Client: The surface my minibinder covers is a patch of loops and neighbouring helices on a protein-tyrosine-phosphatase from a Spongiibacteraceae bacterium.

The target sequence, possibly a single domain: MIESILMVCAGNICRSPLAEYEMRRLAPALKVSSAGVSALIDSRVDPRVARLAESEGLDLSAHRARQIEAEMLYDHDLVIVMEPSQRDWLIQRFPQDRAKVVLLSHWSGGGSVPDPFRRSQPVYELVHRKILACCDEWRRHLQLPAMERLDGPE

The starting binder: DTEEEDEKDPSLKGQIRRPLYKPIKGINLARYDVFKFMAANGLIGSKRVQAILDALLALLKKVAKIRDQ

Predicted starting complex, target first:
Amino acid sequence: MIESILMVCAGNICRSPLAEYEMRRLAPALKVSSAGVSALIDSRVDPRVARLAESEGLDLSAHRARQIEAEMLYDHDLVIVMEPSQRDWLIQRFPQDRAKVVLLSHWSGGGSVPDPFRRSQPVYELVHRKILACCDEWRRHLQLPAMERLDGPE
Amino acid sequence: DTEEEDEKDPSLKGQIRRPLYKPIKGINLARYDVFKFMAANGLIGSKRVQAILDALLALLKKVAKIRDQ
Repeated sequence: MIESILMVCAGNICRSPLAEYEMRRLAPALKVSSAGVSALIDSRVDPRVARLAESEGLDLSAHRARQIEAEMLYDHDLVIVMEPSQRDWLIQRFPQDRAKVVLLSHWSGGGSVPDPFRRSQPVYELVHRKILACCDEWRRHLQLPAMERLDGPE
Repeated sequence: DTEEEDEKDPSLKGQIRRPLYKPIKGINLARYDVFKFMAANGLIGSKRVQAILDALLALLKKVAKIRDQ
């Protein structure tokens, strides 16, 4: 049973905070947090991310970027990353948590959600839409009971 | 580097003048750029390269503290 999710990206100012706030909105019973593997510590969300989120009714103004730590991995049931390089970074440092690290795009092919930081506005808009769509897929799949829990060949 | 003076947009009327933006500290940006470099070059799994870069970043952090004081 998944009850807590840690959203992870590189800087923790563009992608993982949006995923955090969207997932928390979609599934209020989940405990959702975010962090970065190379966080821009104590920064607020990127202004363009904040504007796009506001258009969806999300207020990210309370967010402050933070560096991922071992206790965060221990404290969350699922760790969702934006790119394979972030998963590799985590597994190298915390190999015991390998099984709980999954890509945000897992349900739509497992590709990277690109980093929009320092890129053009269309890149921010594309990433914004991808993150919201992925979060909606996660909400749907997390609400599915364990329909194929047929690991019974013991 | 110097994009903070754009907050004089009259359409905002002081409602959203940059309450959502805070300057990024240089040492944190350096750490971020190191990660991006390693990811782009397939170096994330190299513990030796990571240790070298971590040591360099620690040195830069000490230098930055000295210059600030």

Consultant: The binder's third helix supplies most of the contacts. Its Tyr32 and Phe35 lie against a largely nonpolar area that includes target Ala10, Leu40, Trp89 and Phe117, while its Asp33 and Lys36 pair with target Arg118 and Asp115. Every structure and binding outcome here is a prediction, with no measurement behind it.

Client: What does Ala39 to Val do in that third helix?

Consultant: Predicted binding is sharply reduced. Binder Ala39 only grazes target Ser85, and with valine the binder cannot be placed reliably. A branched side chain may crowd this spot or suit the helix poorly.

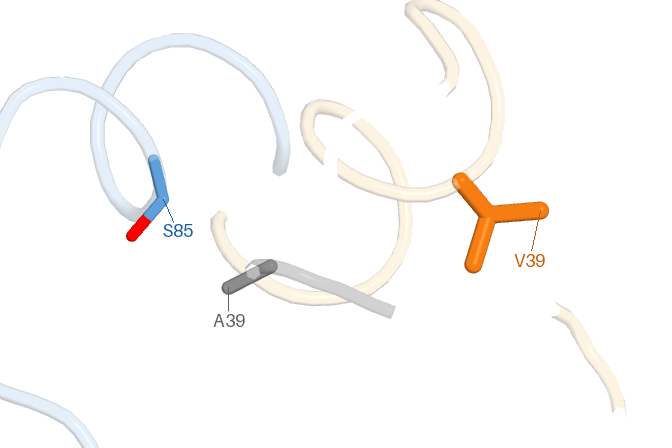
Ala39 to Val is overlaid on the earlier pose near target Ser85, with the old side chain gray, the new one orange and target residues blue. Here and below, any dashes link polar atoms that lie close in one sampled model; the discussion ignores those that don't recur across predictions.

Client: How about Ile16 to Met, Leu29 to Lys and Lys47 to His together?

Consultant: Computed binding goes down, and the complex becomes uncertain. Originally, binder Ile16 has no stable contact, Lys47 brushes target Gln92, and Leu29 rests against target Phe117 and Arg118. Lysine could repel that arginine, but the three effects cannot be separated.

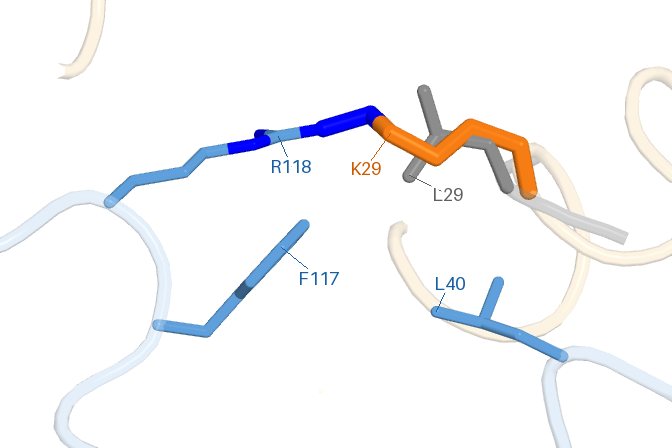
Leu29 to Lys is shown with target Leu40, Phe117 and Arg118.

Client: And Leu29 to Glu, Phe35 to Tyr and, in the fourth helix, Gln50 to Glu?

Consultant: The modelled interaction gets much stronger, so this variant becomes the running best and all three substitutions carry forward. Binder Glu29 trades nonpolar contact for a salt bridge to target Arg118, and Glu50 turns a hydrogen bond with target Arg93 into a salt bridge. Binder Tyr35 still meets target Ala10, Val37, Ser38 and Trp89, but leaves Ser85 and Gln86.

The binder also shifts, bringing its Leu57 onto target Gln67 and its Leu60 onto target Ile41, while its Tyr32 backbone loses a hydrogen bond to target Ser38. Better charge matching plausibly helps, though no single substitution can take the credit.

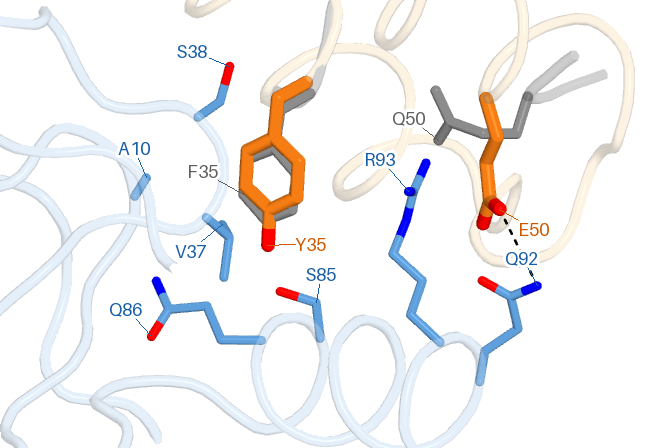
Phe35 to Tyr and Gln50 to Glu appear with target residues including Val37, Ser38 and Arg93.

Client: What happens with Arg31 to Tyr, in the third helix?

Consultant: It is predicted to be strongly deleterious. Binder Arg31 hydrogen-bonds to target Gln67 and the Ala39 backbone, and its own backbone bonds to target Ser38. Tyrosine stays against Ser38 but exchanges those bonds for one to the target's Val37 backbone, apparently a poor trade.

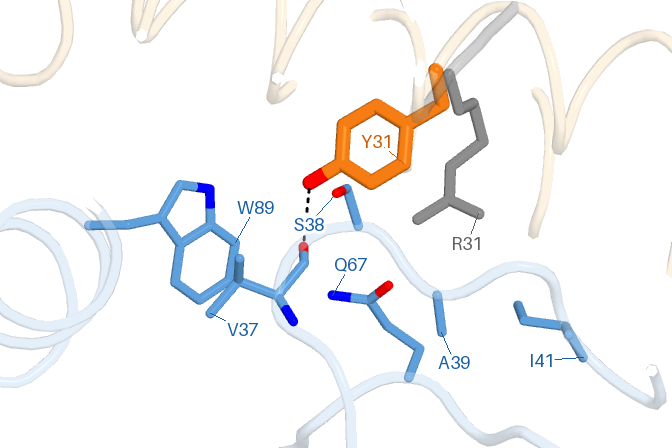
Arg31 to Tyr is drawn with target Val37, Ser38, Ala39 and Gln67.

Client: And Arg31 to Ile?

Consultant: This is expected to be a far weaker binder, with no dependable placement. Isoleucine's short, nonpolar side chain cannot reproduce arginine's hydrogen bonds to target Ala39 and Gln67, which may account for the loss.

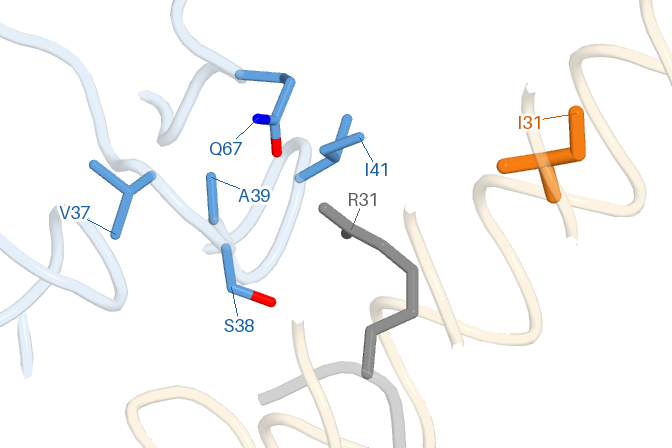
Arg31 to Ile is overlaid on the earlier pose beside target Ser38, Ala39 and Gln67.

Client: What about Tyr35 to Met?

Consultant: Computed binding drops steeply. Methionine keeps target Ser38 and Trp89 but gives up Ala10 and Val37, suggesting that a flexible chain fills this space less well than a ring. Binder Arg31 also loses target Ser38, and binder Ile44 loses target Asp88, although binder Glu29 picks up target Leu40.

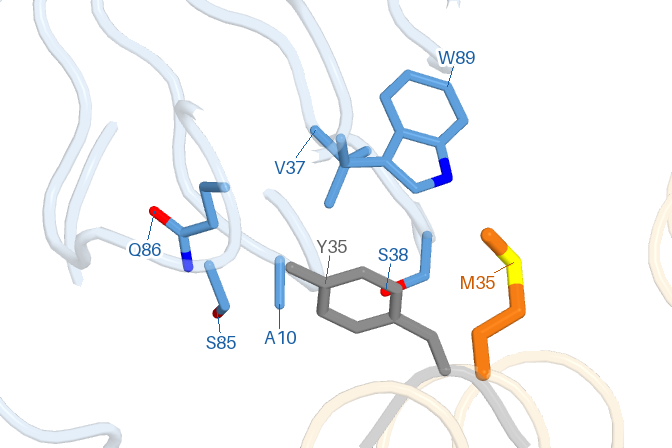
Tyr35 to Met is shown among target Ala10, Val37, Ser38 and Trp89.

Client: Suppose Arg31 to Phe comes with Glu50 to Arg and Leu60 to Phe?

Consultant: Predicted binding is greatly reduced, and no trustworthy arrangement emerges. Binder Phe31 lacks arginine's hydrogen-bonding groups, Arg50 would bring positive charge toward target Arg93, and Phe60 would add bulk beside target Ile41. Any of these could contribute.

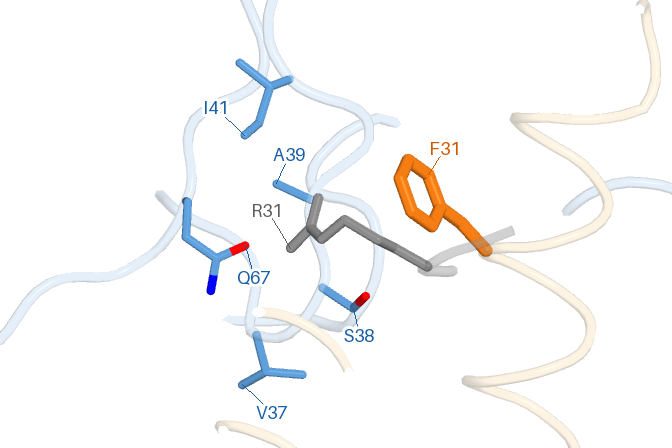
Arg31 to Phe is superimposed on the earlier pose with target Ser38, Ala39 and Gln67.

Client: What does Glu50 to Gln do alone?

Consultant: It is predicted to be neutral, and the running best keeps Glu50. Glutamine replaces the salt bridge with hydrogen bonds to target Arg93 and Trp89, and lies against Trp89 and Gln92. Since this restores the starting residue, the earlier gain probably owes more to binder Glu29, Tyr35 or both.

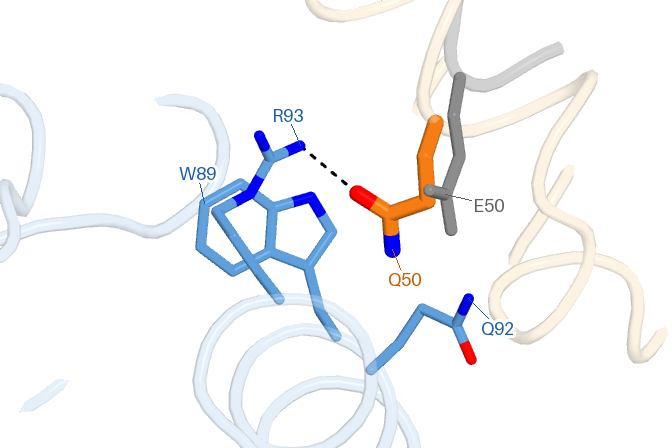
Glu50 to Gln appears beside target Trp89, Gln92 and Arg93.

Client: How do Tyr35 to Asp, Leu57 to Met and Leu60 to Met fare?

Consultant: The modelled interaction gets much weaker, leaving the binder's position unresolved. Aspartate would put a charge where the ring covers target Ala10, Val37 and Trp89. That seems costly, but the methionines also replace the leucines touching target Gln67 and Ile41.

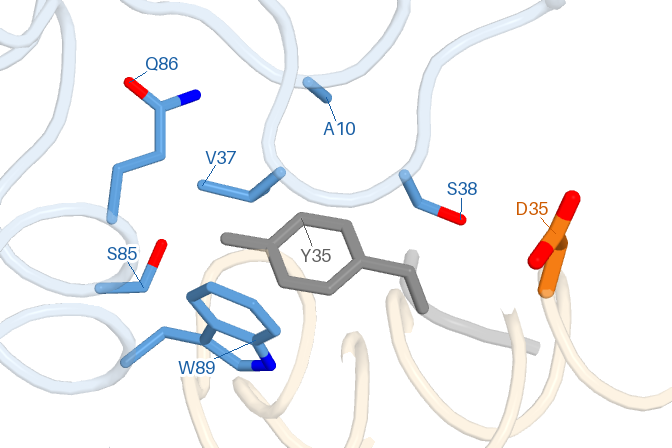
Tyr35 to Asp is laid over the earlier pose near target Ala10, Val37 and Trp89.

Client: And Arg31 to Glu, Tyr32 to Asp and Leu57 to Phe?

Consultant: Together they are predicted to be highly deleterious, and the new contacts cannot be read reliably. Binder Tyr32 normally nestles against target Ala10, Gly11, Leu40 and Phe117 and hydrogen-bonds to Asp115. Aspartate removes the ring and could repel Asp115, while the other substitutions change the binder residues that meet target Gln67.

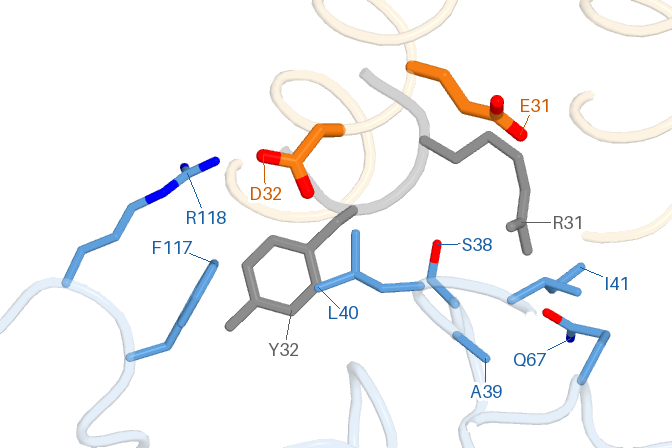
Tyr32 to Asp and Arg31 to Glu are overlaid on the earlier pose with target Leu40, Gln67 and Phe117.

Client: What of Asp1 to Thr, Asn28 to Asp and Glu50 to Asp?

Consultant: Computed binding goes down a long way. Binder position 1 has no lasting contact either way. Binder Asp28 keeps asparagine's contacts with target Leu40 and the Ile41 backbone, and Asp50 still pairs with target Arg93. Despite some new contacts, binder Leu57 and Leu60 lose theirs. The shorter Asp50 might displace the fourth helix, but the contacts do not settle the cause.

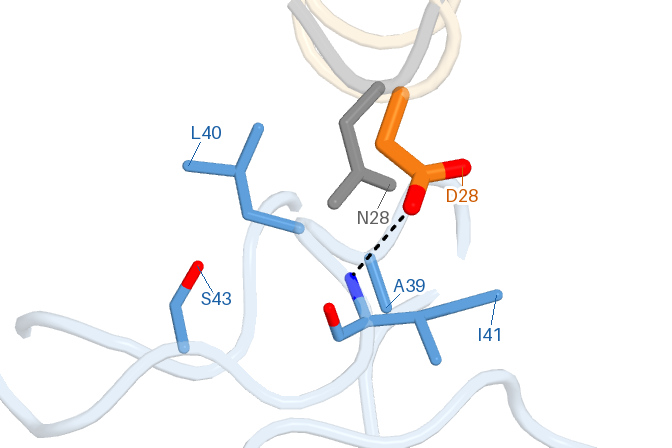
Asn28 to Asp is shown with target Ala39, Leu40, Ile41 and Ser43.

Client: How does Leu57 to Val compare, in the fourth helix?

Consultant: It is expected to be a much weaker binder. Valine no longer reaches target Gln67. Binder Asp54 loses its salt bridge to target Arg93, and binder Asn28 and Leu60 lose their holds on target Ile41, though other contacts form. Leucine's length may help seat this helix.

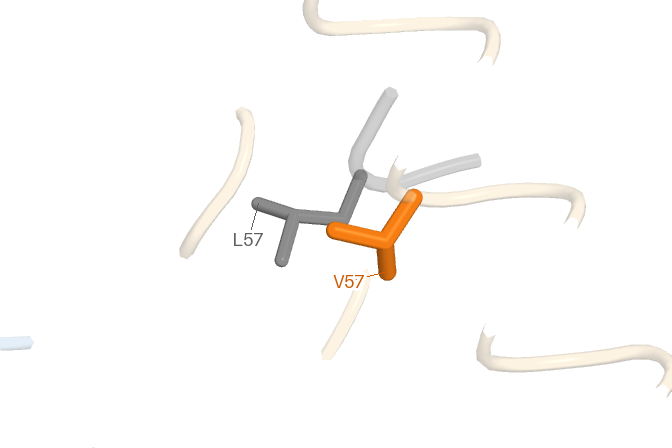
Leu57 to Val is shown with the old binder laid onto the new pose and no target residue near enough to draw.

Client: What about Tyr32 to Asp, Tyr35 to Lys and Leu60 to Phe?

Consultant: Predicted binding falls heavily, with no credible docking. Both central rings become charged side chains, probably a poor match for target Ala10, Leu40 and Trp89. The share due to binder Phe60 is unknown.

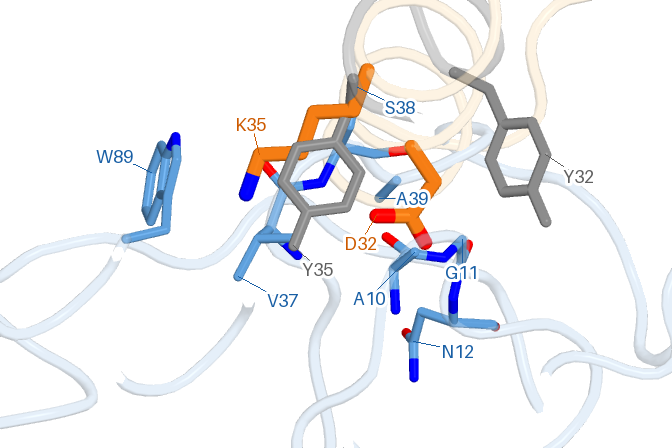
Tyr32 to Asp and Tyr35 to Lys are superimposed on the earlier pose near target Ala10, Gly11, Val37 and Trp89.

Client: And Arg31 to Gln, Tyr32 to Leu and Leu57 to Arg?

Consultant: The modelled interaction weakens severely, and its geometry is uncertain. Binder Gln31 has less reach than arginine, Leu32 lacks a hydroxyl for target Asp115, and Arg57 puts a charge where leucine meets target Gln67. These explanations remain entangled.

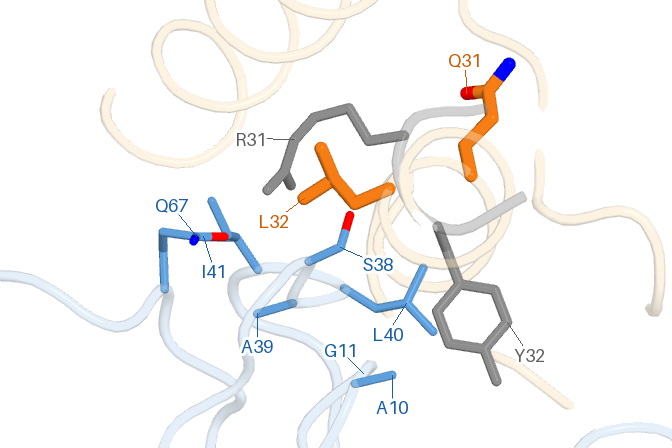
Tyr32 to Leu and Arg31 to Gln are laid over the earlier pose with target Ala10, Ser38, Leu40 and Gln67.

Client: What does Leu60 to Arg do, in the fourth helix?

Consultant: Predicted binding is improved, and Arg60 joins the running best. Like leucine, it lies against target Ile41, but it adds a hydrogen bond to that residue's backbone and a salt bridge to target Asp42. Its nonpolar stem and charged tip seem to suit these adjoining residues. Binder Ile44 also gains contact with target Ser85.

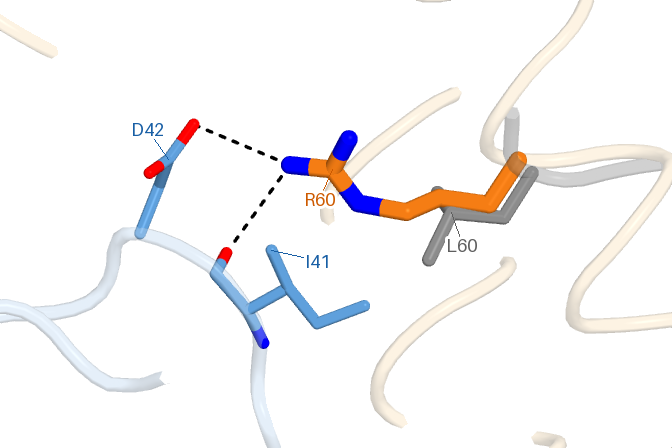
Leu60 to Arg is drawn beside target Ile41 and Asp42.

Client: And Thr2 to Asp, in the first helix?

Consultant: Predicted binding is essentially unchanged. Neither side chain makes a persistent contact with the target, and the running best keeps Thr2.

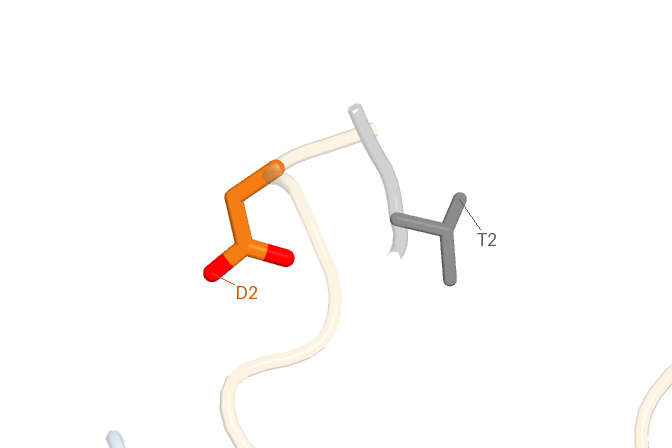
Thr2 to Asp appears with the old binder laid onto the new pose and no target residue within drawing range.

Client: How about Asn28 to Tyr, in the third helix?

Consultant: Computed binding goes down sharply. Binder Asn28 sits against target Leu40 and hydrogen-bonds to the Ile41 backbone, whereas the variant has no convincing placement. The ring is probably too large to keep that close fit.

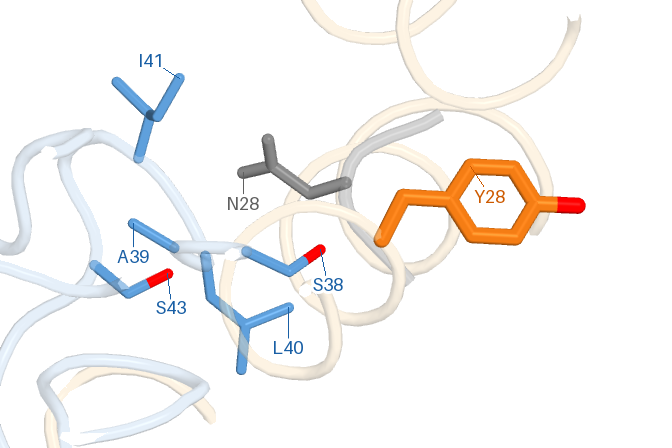
Asn28 to Tyr is overlaid on the earlier pose near target Leu40, Ile41 and Ser43.

Client: What follows from Glu29 to Arg, Met38 to Ala and the loop substitution Ile44 to Asp?

Consultant: The combination is predicted to be very deleterious. Binder Arg29 faces the like charge of target Arg118, which loses its salt bridges to binder positions 29 and 33. Binder Asp44 sits near the negative target Asp88, replacing isoleucine's contacts with Ser85, Asp88 and Trp89. Binder Ala38 loses a glancing contact with target Trp89. Repulsion is a likely cause, though no substitution is isolated.

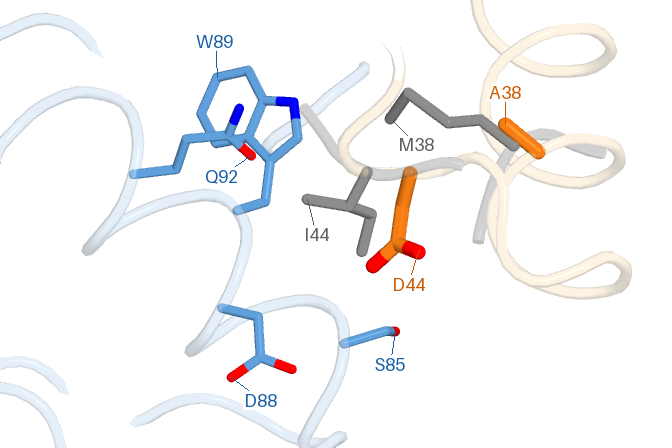
Ile44 to Asp and Met38 to Ala are shown with target Ser85, Asp88, Trp89 and Gln92.

Client: Which design comes out best overall?

Consultant: The one carrying Leu29 to Glu, Phe35 to Tyr, Gln50 to Glu and Leu60 to Arg. It is expected to be a far stronger binder than the start, and its interface is modelled with confidence.

Its sequence: DTEEEDEKDPSLKGQIRRPLYKPIKGINEARYDVYKFMAANGLIGSKRVEAILDALLALRKKVAKIRDQ

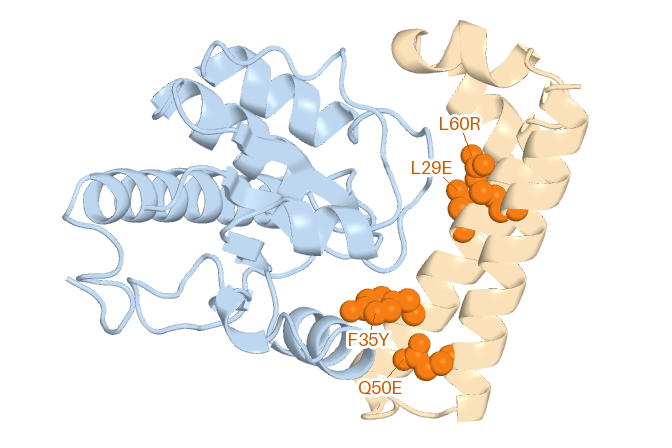
The whole final complex has the target in pale blue, the binder in pale orange and the side chains that differ from the start as orange spheres.

Client: So what does this target want from a binder?

Consultant: The predictions favor an aromatic centre surrounded by matched polar groups. Binder Tyr32 and Tyr35 cover the surface around target Ala10, Val37, Leu40, Trp89 and Phe117, although only Tyr35 is tested alone. Beside them, the binder's compact Asn28 and long Arg31 hydrogen-bond to the target loop running from Ser38 to Ile41.

Around that centre, they favor acidic binder residues at 29 and 33 facing target Arg118, and arginine at 60 for target Ile41 and Asp42. Binder position 50 takes glutamate or glutamine about equally. Binder Lys36 and Asp54 pair with target Asp115 and Arg93, but neither is varied. Elsewhere on the binder, the preferred design keeps a small Ala39, a nonpolar Ile44 and the full reach of Leu57.

The predictions argue against extra bulk at binder positions 28 and 39, replacing Arg31 and shortening Leu57. Less directly, because the evidence comes from combined substitutions, they also disfavor charges in place of the central rings and like charges beside target Arg118, Arg93 or Asp88.